Scientist: Our target is a DUF3006 domain-containing protein from Halobacteria. Its site combines strands, a helical face and nearby loops, and the binder is a nanobody.

The target sequence is: MSETRVWLVYREYTDKGLLSLVYATPDGERVLHKERSLHAAEPTAATTIDEDTLEPVEGDERREQYRKEAERMMEQHDPEDVV

The starting nanobody is: EVQLVESGGGLVQPGGSLRLSCAASRFTLSAYYNYWVRQAPGKGLEWVSEINQGGSEKKYPDSVKGRFTISRDNAKNTLYLQMNSLRPEDTAVYYCAANLGFQRNPPSLRFFQYRGQGTLVTVSS

In silico complex, binder last:
Amino acid sequence: MSETRVWLVYREYTDKGLLSLVYATPDGERVLHKERSLHAAEPTAATTIDEDTLEPVEGDERREQYRKEAERMMEQHDPEDVV
Amino acid sequence: EVQLVESGGGLVQPGGSLRLSCAASRFTLSAYYNYWVRQAPGKGLEWVSEINQGGSEKKYPDSVKGRFTISRDNAKNTLYLQMNSLRPEDTAVYYCAANLGFQRNPPSLRFFQYRGQGTLVTVSS
Repeated sequence: MSETRVWLVYREYTDKGLLSLVYATPDGERVLHKERSLHAAEPTAATTIDEDTLEPVEGDERREQYRKEAERMMEQHDPEDVV
Repeated sequence: EVQLVESGGGLVQPGGSLRLSCAASRFTLSAYYNYWVRQAPGKGLEWVSEINQGGSEKKYPDSVKGRFTISRDNAKNTLYLQMNSLRPEDTAVYYCAANLGFQRNPPSLRFFQYRGQGTLVTVSS
């Protein structure tokens, strides 16, 4: 069982009151999708997850966007920082 | 660090016009959805404009439609809001914001990946 750190790269608030989050590996190649209510604990800059739960990112443009956002998050934050 | 800076706010009479600017640094606005949002004294956050990554779709709530125009100059990496026919109820702090994902009426500025510190617009005789 291999765990890896993933960084918040995408946040979308829907009018259904749900927060849609995407966390990515530092290279932007694989992601974790989460949905949370607004009443849940606020997200942190990173989380640790089992590598087997990650999904590949489709499309070169999206991978590069996520890679850049992960890099920014890593440069600006400790993993446990609320964001 | 702050990478969106709003300017152009001020005091204007009803019926007047203002143009707000929002300069982005250290990231490219056109890779993101861009927004103008405002907060009037004692009120919640109100969305006032959105432009998509390509610039082909611009959206406004009914409260400002026909009076406000969002635009973006990609060469200058700057977002604009042209505000015409201003009314006292347009008085608010105006913020620009950017987010990779779509944002539909978020409850606070922290839901945007990038946001400025705001510029005050006061519409009063």

Colleague: Structures and binding outcomes here are all computed, not measured. Numbering runs sequentially along each chain, without an antibody scheme. The nanobody's CDR3 loop lies along target strand residues Val9 to Tyr13 and reaches both the helix around Glu69 and the loop bearing Leu38 and Glu42.

Scientist: What does the binder replacement Asn99 to Ser do in CDR3?

Colleague: It is predicted to strengthen binding, so this mutant becomes the current lead. Asn99 hydrogen-bonds to the backbone of target Arg11, while serine only grazes that residue. However, binder Phe102 gains a backbone hydrogen bond with target Tyr13, so the smaller side chain may let the loop settle differently.

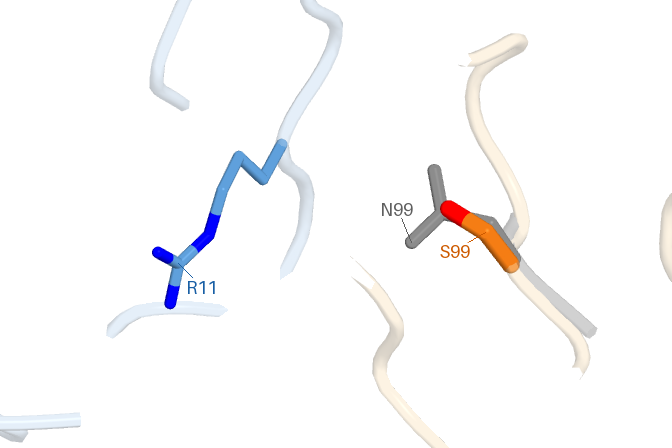
Asn99 to Ser beside target Arg11, with the old side chain gray, the new one orange and the target blue. Only one of the repeated predictions is pictured each time, with dashes for its possible hydrogen bonds; only those that persist from model to model count as bonds in the text.

Scientist: And nearby Gly101 to Phe?

Colleague: Predicted affinity falls sharply. Glycine lightly touches target Tyr10, Arg11 and Glu12, and the mutant has no reliable placement. Perhaps this loop cannot accommodate a ring with its present neighbors.

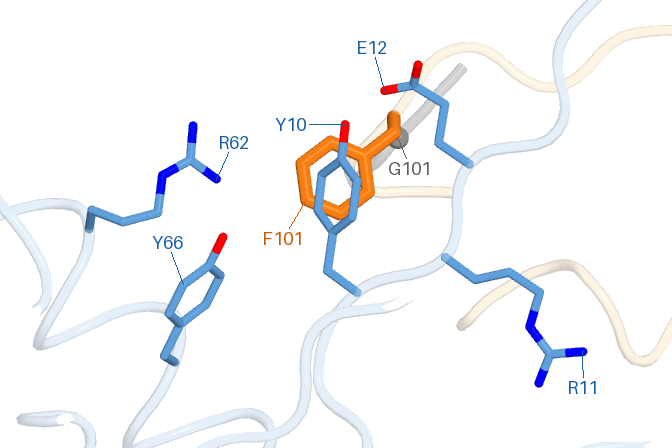
Gly101 to Phe, overlaid on the lead's pose near target Tyr10, Arg11 and Glu12.

Scientist: What about Leu100 to Phe with Pro106 to Arg?

Colleague: That mutant ranks far lower. Leu100 rests against target Tyr10, Gln65 and Glu69, while Pro106 brushes Tyr13. No dependable complex emerges, so crowding at 100 and lost rigidity at 106 are only possibilities.

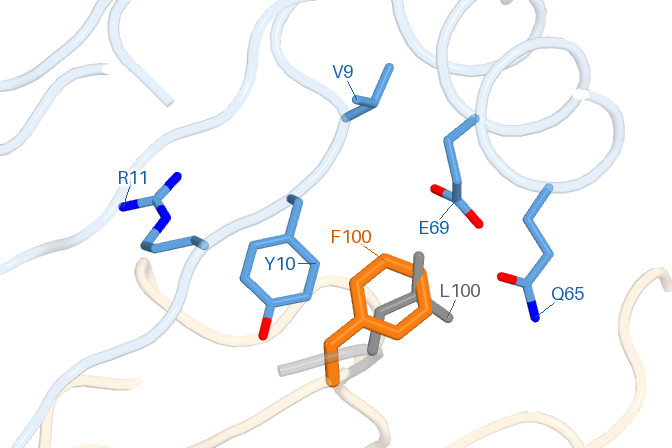
Leu100 to Phe, overlaid on the lead's pose near target Tyr10, Gln65 and Glu69.

Scientist: Suppose we combine Pro106 to Ile, Phe111 to Pro and Gln113 to Val?

Colleague: The calculation strongly disfavors that and leaves the pose uncertain. In the lead, Phe111 covers target Arg11, Tyr13, Leu19 and Leu38, and Gln113 hydrogen-bonds to Glu69 and the Val9 backbone. Proline offers less surface and valine has no polar side chain, which may matter more than the light contact at 106.

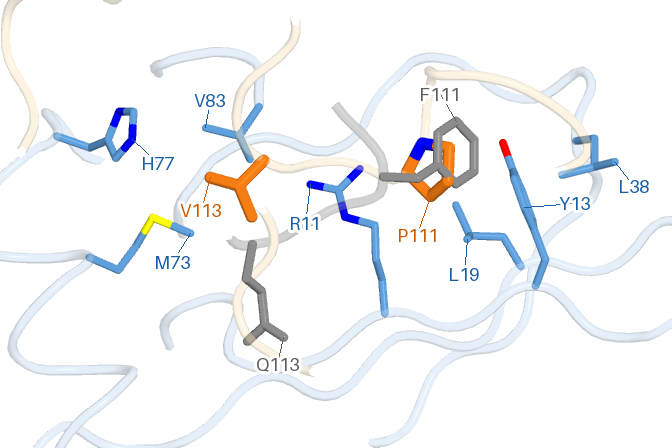
Phe111 to Pro and Gln113 to Val, with target Arg11, Tyr13, Leu19 and Leu38.

Scientist: How does Gly101 to Phe fare alongside Phe102 to Ala?

Colleague: It ranks higher and becomes the current lead, retaining Ser99. Phe101 now nestles against target Tyr10, Arg62 and Tyr66, a partly aromatic patch suited to a ring. Ala102 keeps only light contacts where Phe102 had Glu12 packing and a backbone bond to Tyr13. Binder Arg110 gains a bond to the target's Leu38 backbone, while Arg104 loses one to Tyr13. Since Phe101 alone is disfavored, the smaller neighbor plausibly makes room for it.

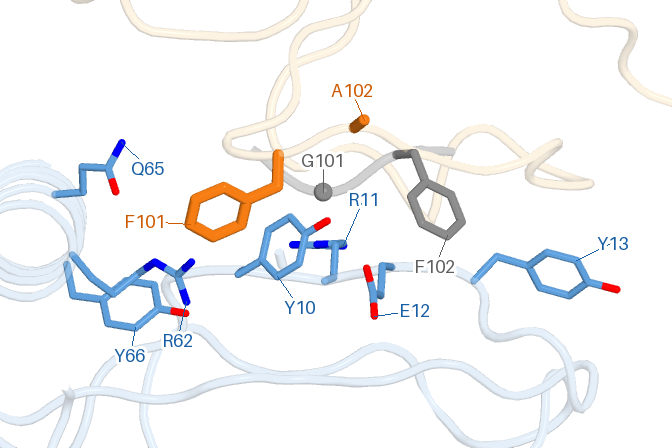
Gly101 to Phe and Phe102 to Ala, with target Tyr10, Glu12, Arg62 and Tyr66.

Scientist: What happens with Phe111 to Lys and Gln113 to Met?

Colleague: They are predicted to weaken binding greatly, and the nanobody's position becomes unclear. Lysine would put a charge where Phe111 meets target Tyr13, Leu19 and Leu38. Methionine would forfeit the hydrogen bonds Gln113 now makes to target Glu69 and the Leu8 backbone.

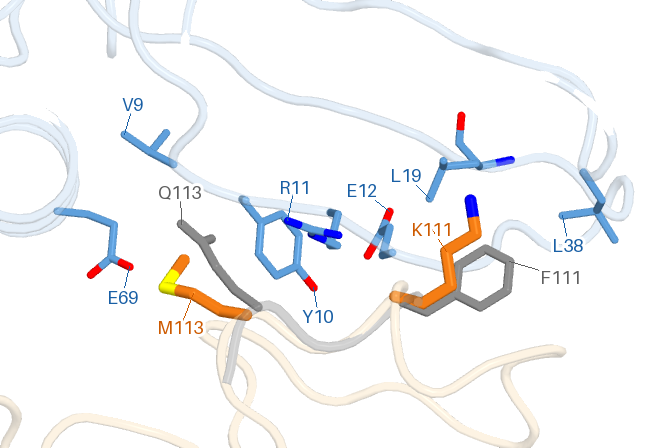
Phe111 to Lys and Gln113 to Met, overlaid on the lead's pose near target Leu19, Leu38 and Glu69.

Scientist: And Leu100 to Phe, Gln103 to Ile and Gln113 to Asn?

Colleague: This mutant ranks far lower, without a trustworthy pose. Leu100 fits against target Tyr10 and Tyr66, where a ring may be too bulky. Isoleucine cannot copy the side-chain bonds from Gln103 to the target backbone at Arg11 and Tyr13, and asparagine shortens the reach at 113. Any of these could contribute.

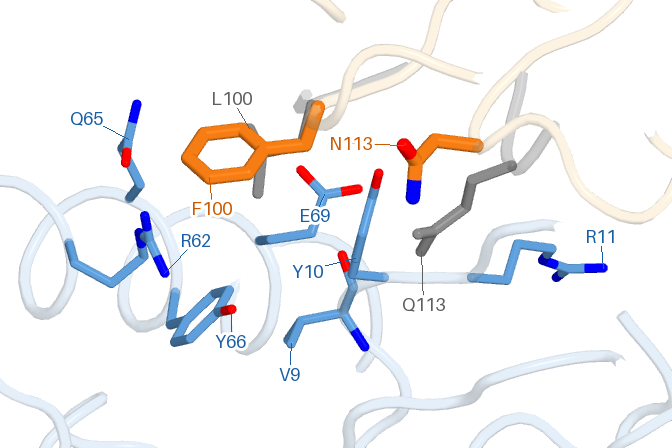
Leu100 to Phe and Gln113 to Asn, overlaid on the lead's pose near target Tyr10, Tyr66 and Glu69.

Scientist: What of Pro107 to Met with Tyr114 to Asn?

Colleague: Predicted affinity falls steeply. Pro107 lies against target Tyr13, and Tyr114 both packs and hydrogen-bonds with Glu69 and Arg72 on the helix. The new complex is unresolved, but methionine may loosen the loop and asparagine may fall short of the helix.

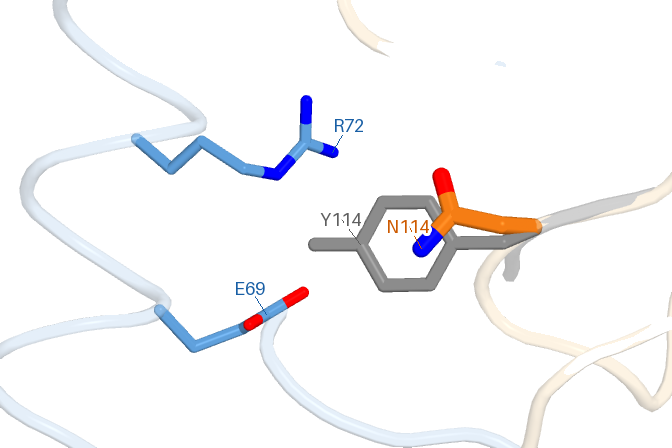
Tyr114 to Asn, overlaid on the lead's pose near target Glu69 and Arg72.

Scientist: How about Ser99 to Thr, Phe111 to Leu and Gln113 to Asn?

Colleague: They are heavily disfavored by the calculation, though each is conservative. Ser99 only skims target Tyr10, whereas Phe111 covers the Tyr13 patch and Gln113 links strand and helix. With no credible pose, the three effects cannot be separated.

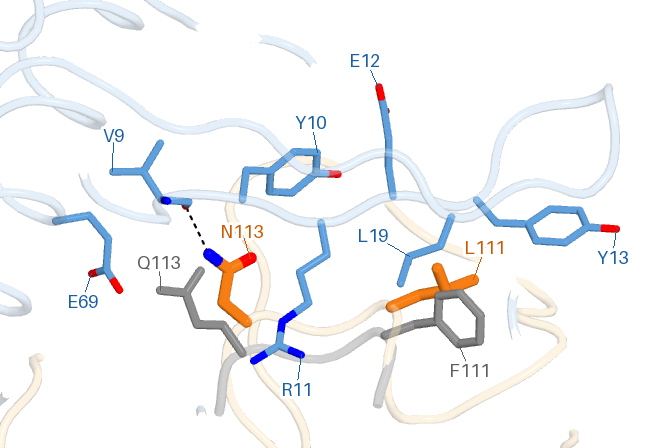
Phe111 to Leu and Gln113 to Asn, with target Val9, Tyr13, Leu19 and Glu69.

Scientist: Consider Phe101 to Val, Arg104 to Ile and Pro107 to Lys.

Colleague: That ranks far below the current lead and cannot be placed reliably. It removes the ring against target Tyr10, Arg62 and Tyr66, the salt bridge from Arg104 to target Asp15, and the proline against Tyr13. Both packing and charge pairing probably suffer.

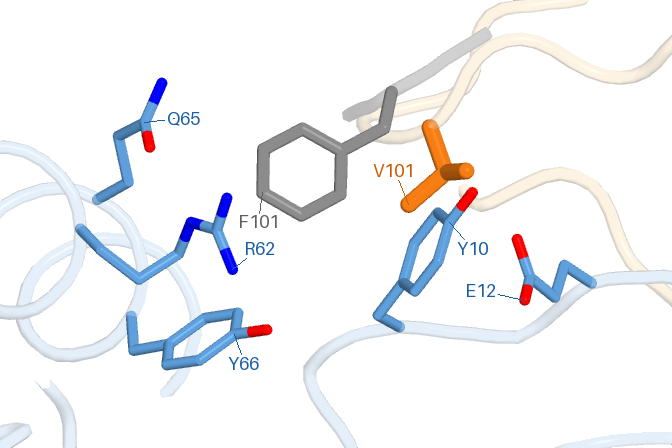
Phe101 to Val, overlaid on the lead's pose near target Tyr10, Arg62 and Tyr66.

Scientist: What do Leu100 to Lys, Phe101 to Arg and Phe112 to Tyr give?

Colleague: A large fall in predicted affinity, with no settled pose. Two hydrophobic residues against target Tyr10 and Tyr66 become positive, one beside Arg62, so charge burial and repulsion are plausible costs. Phe112 has just a glancing contact with target Arg11.

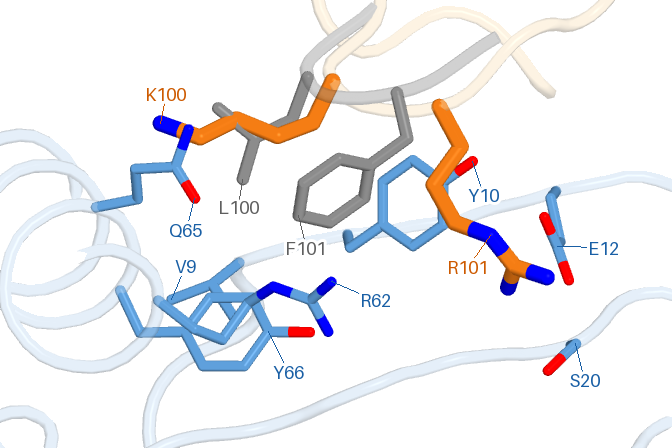
Phe101 to Arg and Leu100 to Lys, overlaid on the lead's pose near target Tyr10, Arg62 and Tyr66.

Scientist: And Ala31 to Ser in CDR1, with Ala102 to Pro and Phe111 to Leu?

Colleague: Predicted affinity rises greatly, and all three enter the current lead. Ser31 brushes target Gln65, where alanine had no steady contact. Pro102, like alanine, grazes Tyr10, and Leu111 keeps the packing against Glu12, Tyr13 and Leu19 but not Leu38. Binder Leu100 and Phe101 add helix contacts at Glu69 and Gln65, and the Arg26 backbone bonds to target Gln76, although Gln103 loses its hold on Glu12 and Tyr13. Proline may stiffen a useful loop shape, but no replacement is isolated here.

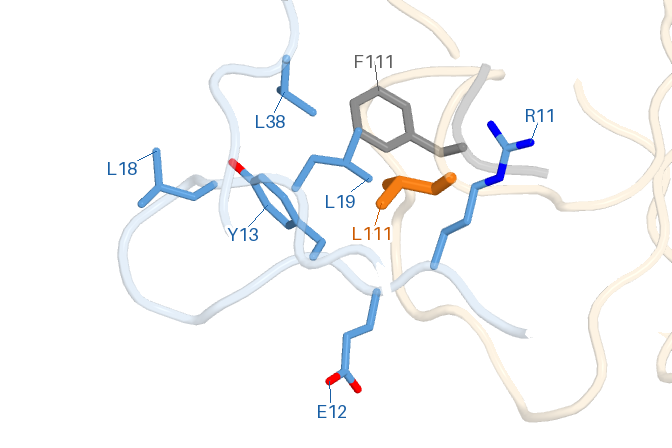
Phe111 to Leu, with target Glu12, Tyr13, Leu19 and Leu38.

Scientist: What follows from Leu100 to Phe with Pro107 to Leu?

Colleague: The pair is predicted to weaken binding severely, leaving no convincing pose. Leu100 sits against target Tyr10, Tyr66 and Glu69, and Pro107 against Tyr13 and Leu38. Larger side chains may fit poorly at either spot.

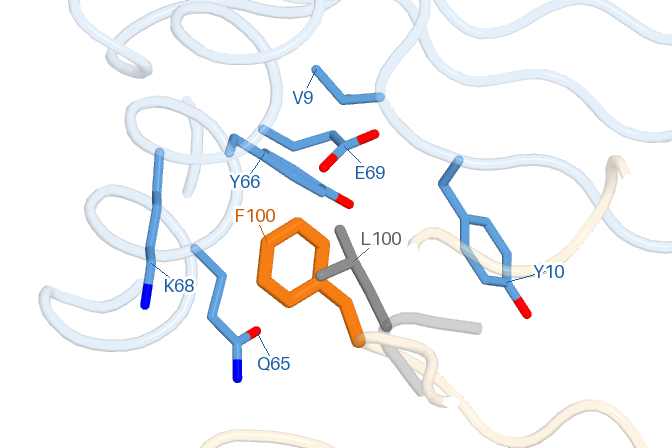
Leu100 to Phe, with target Tyr10, Tyr66 and Glu69.

Scientist: And Pro107 to Leu, Leu111 to Phe and Gln113 to Asn?

Colleague: That mutant ranks much lower, and its pose shifts. Leu107 keeps target Tyr13 but loses Leu38, while Phe111 adds Arg11. Gln113 bonds to target Arg11, Glu69 and the Leu8 backbone, whereas Asn113 bonds to the Val9 backbone and, through its own backbone, Arg72, merely packing against Glu69. Binder Gln3 and Arg26 also lose their bonds to target Gln76. The new contacts apparently do not compensate.

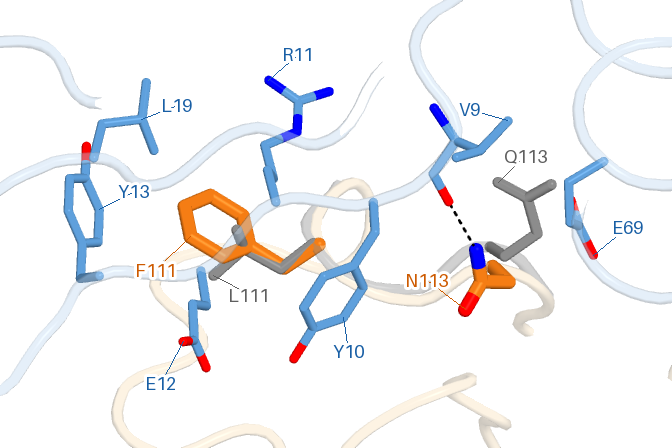
Gln113 to Asn and Leu111 to Phe near target Val9, Tyr13 and Glu69, with the old binder overlaid on the new pose.

Scientist: What about Arg26 to Leu, Ser99 to Thr and Phe112 to Met?

Colleague: The calculation strongly disfavors them and gives no reliable arrangement. Arg26, in CDR1, packs against target Gln76 and bonds to it through the backbone, which leucine could also do in principle. Ser99 and Phe112 hardly touch the target, so contacts explain little here.

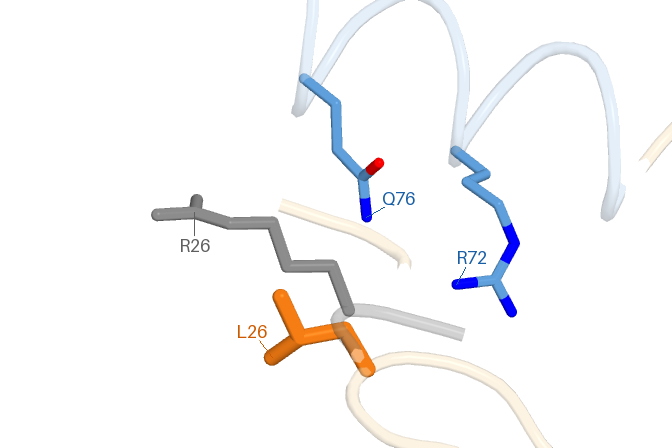
Arg26 to Leu, with target Arg72 and Gln76.

Scientist: How does neighboring Phe27 to Asp do alone?

Colleague: Predicted affinity falls a long way. Phe27 only grazes target Arg72, and aspartate makes no steady contact, yet binder Gln3 and Arg26 both lose their bonds to Gln76. The ring may support the shape of CDR1 and so position those residues.

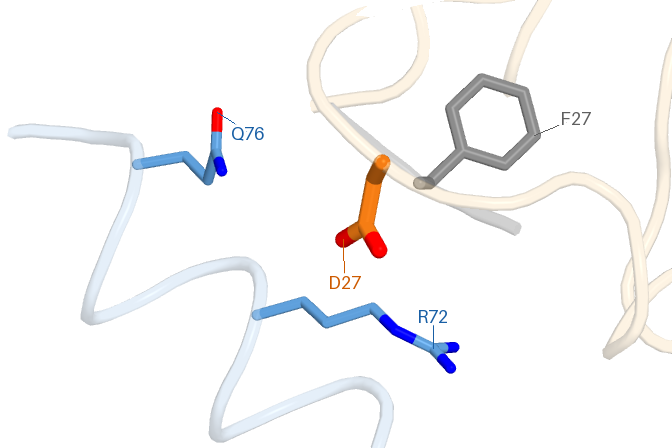
Phe27 to Asp, with target Arg72 and Gln76.

Scientist: Take Pro107 to Leu, Arg110 to Asn and Tyr114 to Arg.

Colleague: Together they rank far lower, with the complex undetermined. Arg110 forms a salt bridge with target Glu42 and bonds to the backbone of Leu38, Ala40 and Ala41, a network that short, neutral asparagine is unlikely to keep. Changing Pro107 against target Tyr13 and Tyr114 against Glu69 may add to the cost.

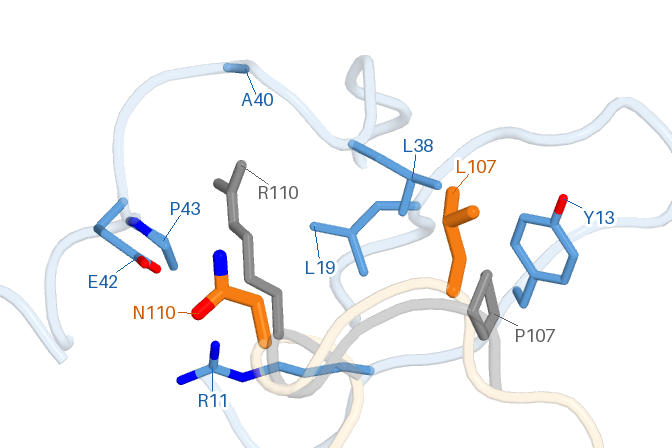
Arg110 to Asn and Pro107 to Leu, overlaid on the lead's pose near target Tyr13, Leu38 and Glu42.

Scientist: And Gln113 to Tyr by itself?

Colleague: It is predicted to weaken binding greatly, and no dependable pose remains. Glutamine's amide can both donate and accept hydrogen bonds, linking target Leu8, Arg11 and Glu69. A bulky tyrosine probably cannot match that geometry.

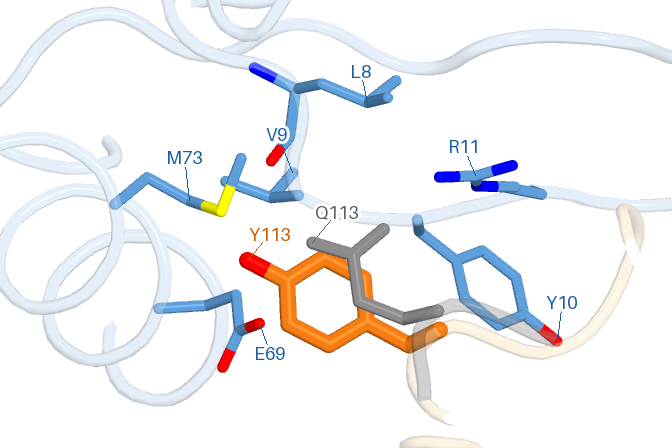
Gln113 to Tyr, overlaid on the lead's pose near target Leu8, Arg11 and Glu69.

Scientist: Which design ranks highest overall?

Colleague: The one carrying Ser31, Ser99, Phe101, Pro102 and Leu111, which ranks far above the start and has a confidently predicted interface.

Its sequence is: EVQLVESGGGLVQPGGSLRLSCAASRFTLSSYYNYWVRQAPGKGLEWVSEINQGGSEKKYPDSVKGRFTISRDNAKNTLYLQMNSLRPEDTAVYYCAASLFPQRNPPSLRLFQYRGQGTLVTVSS

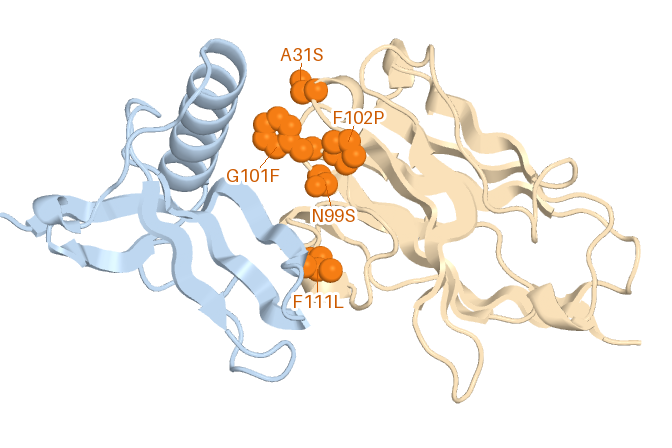
The final complex, with the target pale blue, the binder pale orange and side chains that differ from the start as orange spheres.

Scientist: So what does this target want from a binder?

Colleague: The predictions favor a CDR3 that covers two hydrophobic patches. Binder Leu100 and Phe101 meet target Tyr10 and Tyr66, with compact alanine or proline at 102 and a small serine at 99. Pro107 and Leu111 cover the patch around target Tyr13, where Phe111 also fits. Polar anchors surround these: Gln103 to the target's strand backbone, Arg110 to the Glu42 loop, Gln113 between strand and helix, and Tyr32 and Tyr114 to Glu69.

The calculation disfavors phenylalanine at both 101 and 102, aspartate at 27 and tyrosine at 113. Charges on the hydrophobic patches, phenylalanine at 100, a shorter residue at 113 and replacement of Pro107 also look unfavorable, though that evidence comes only from combined replacements.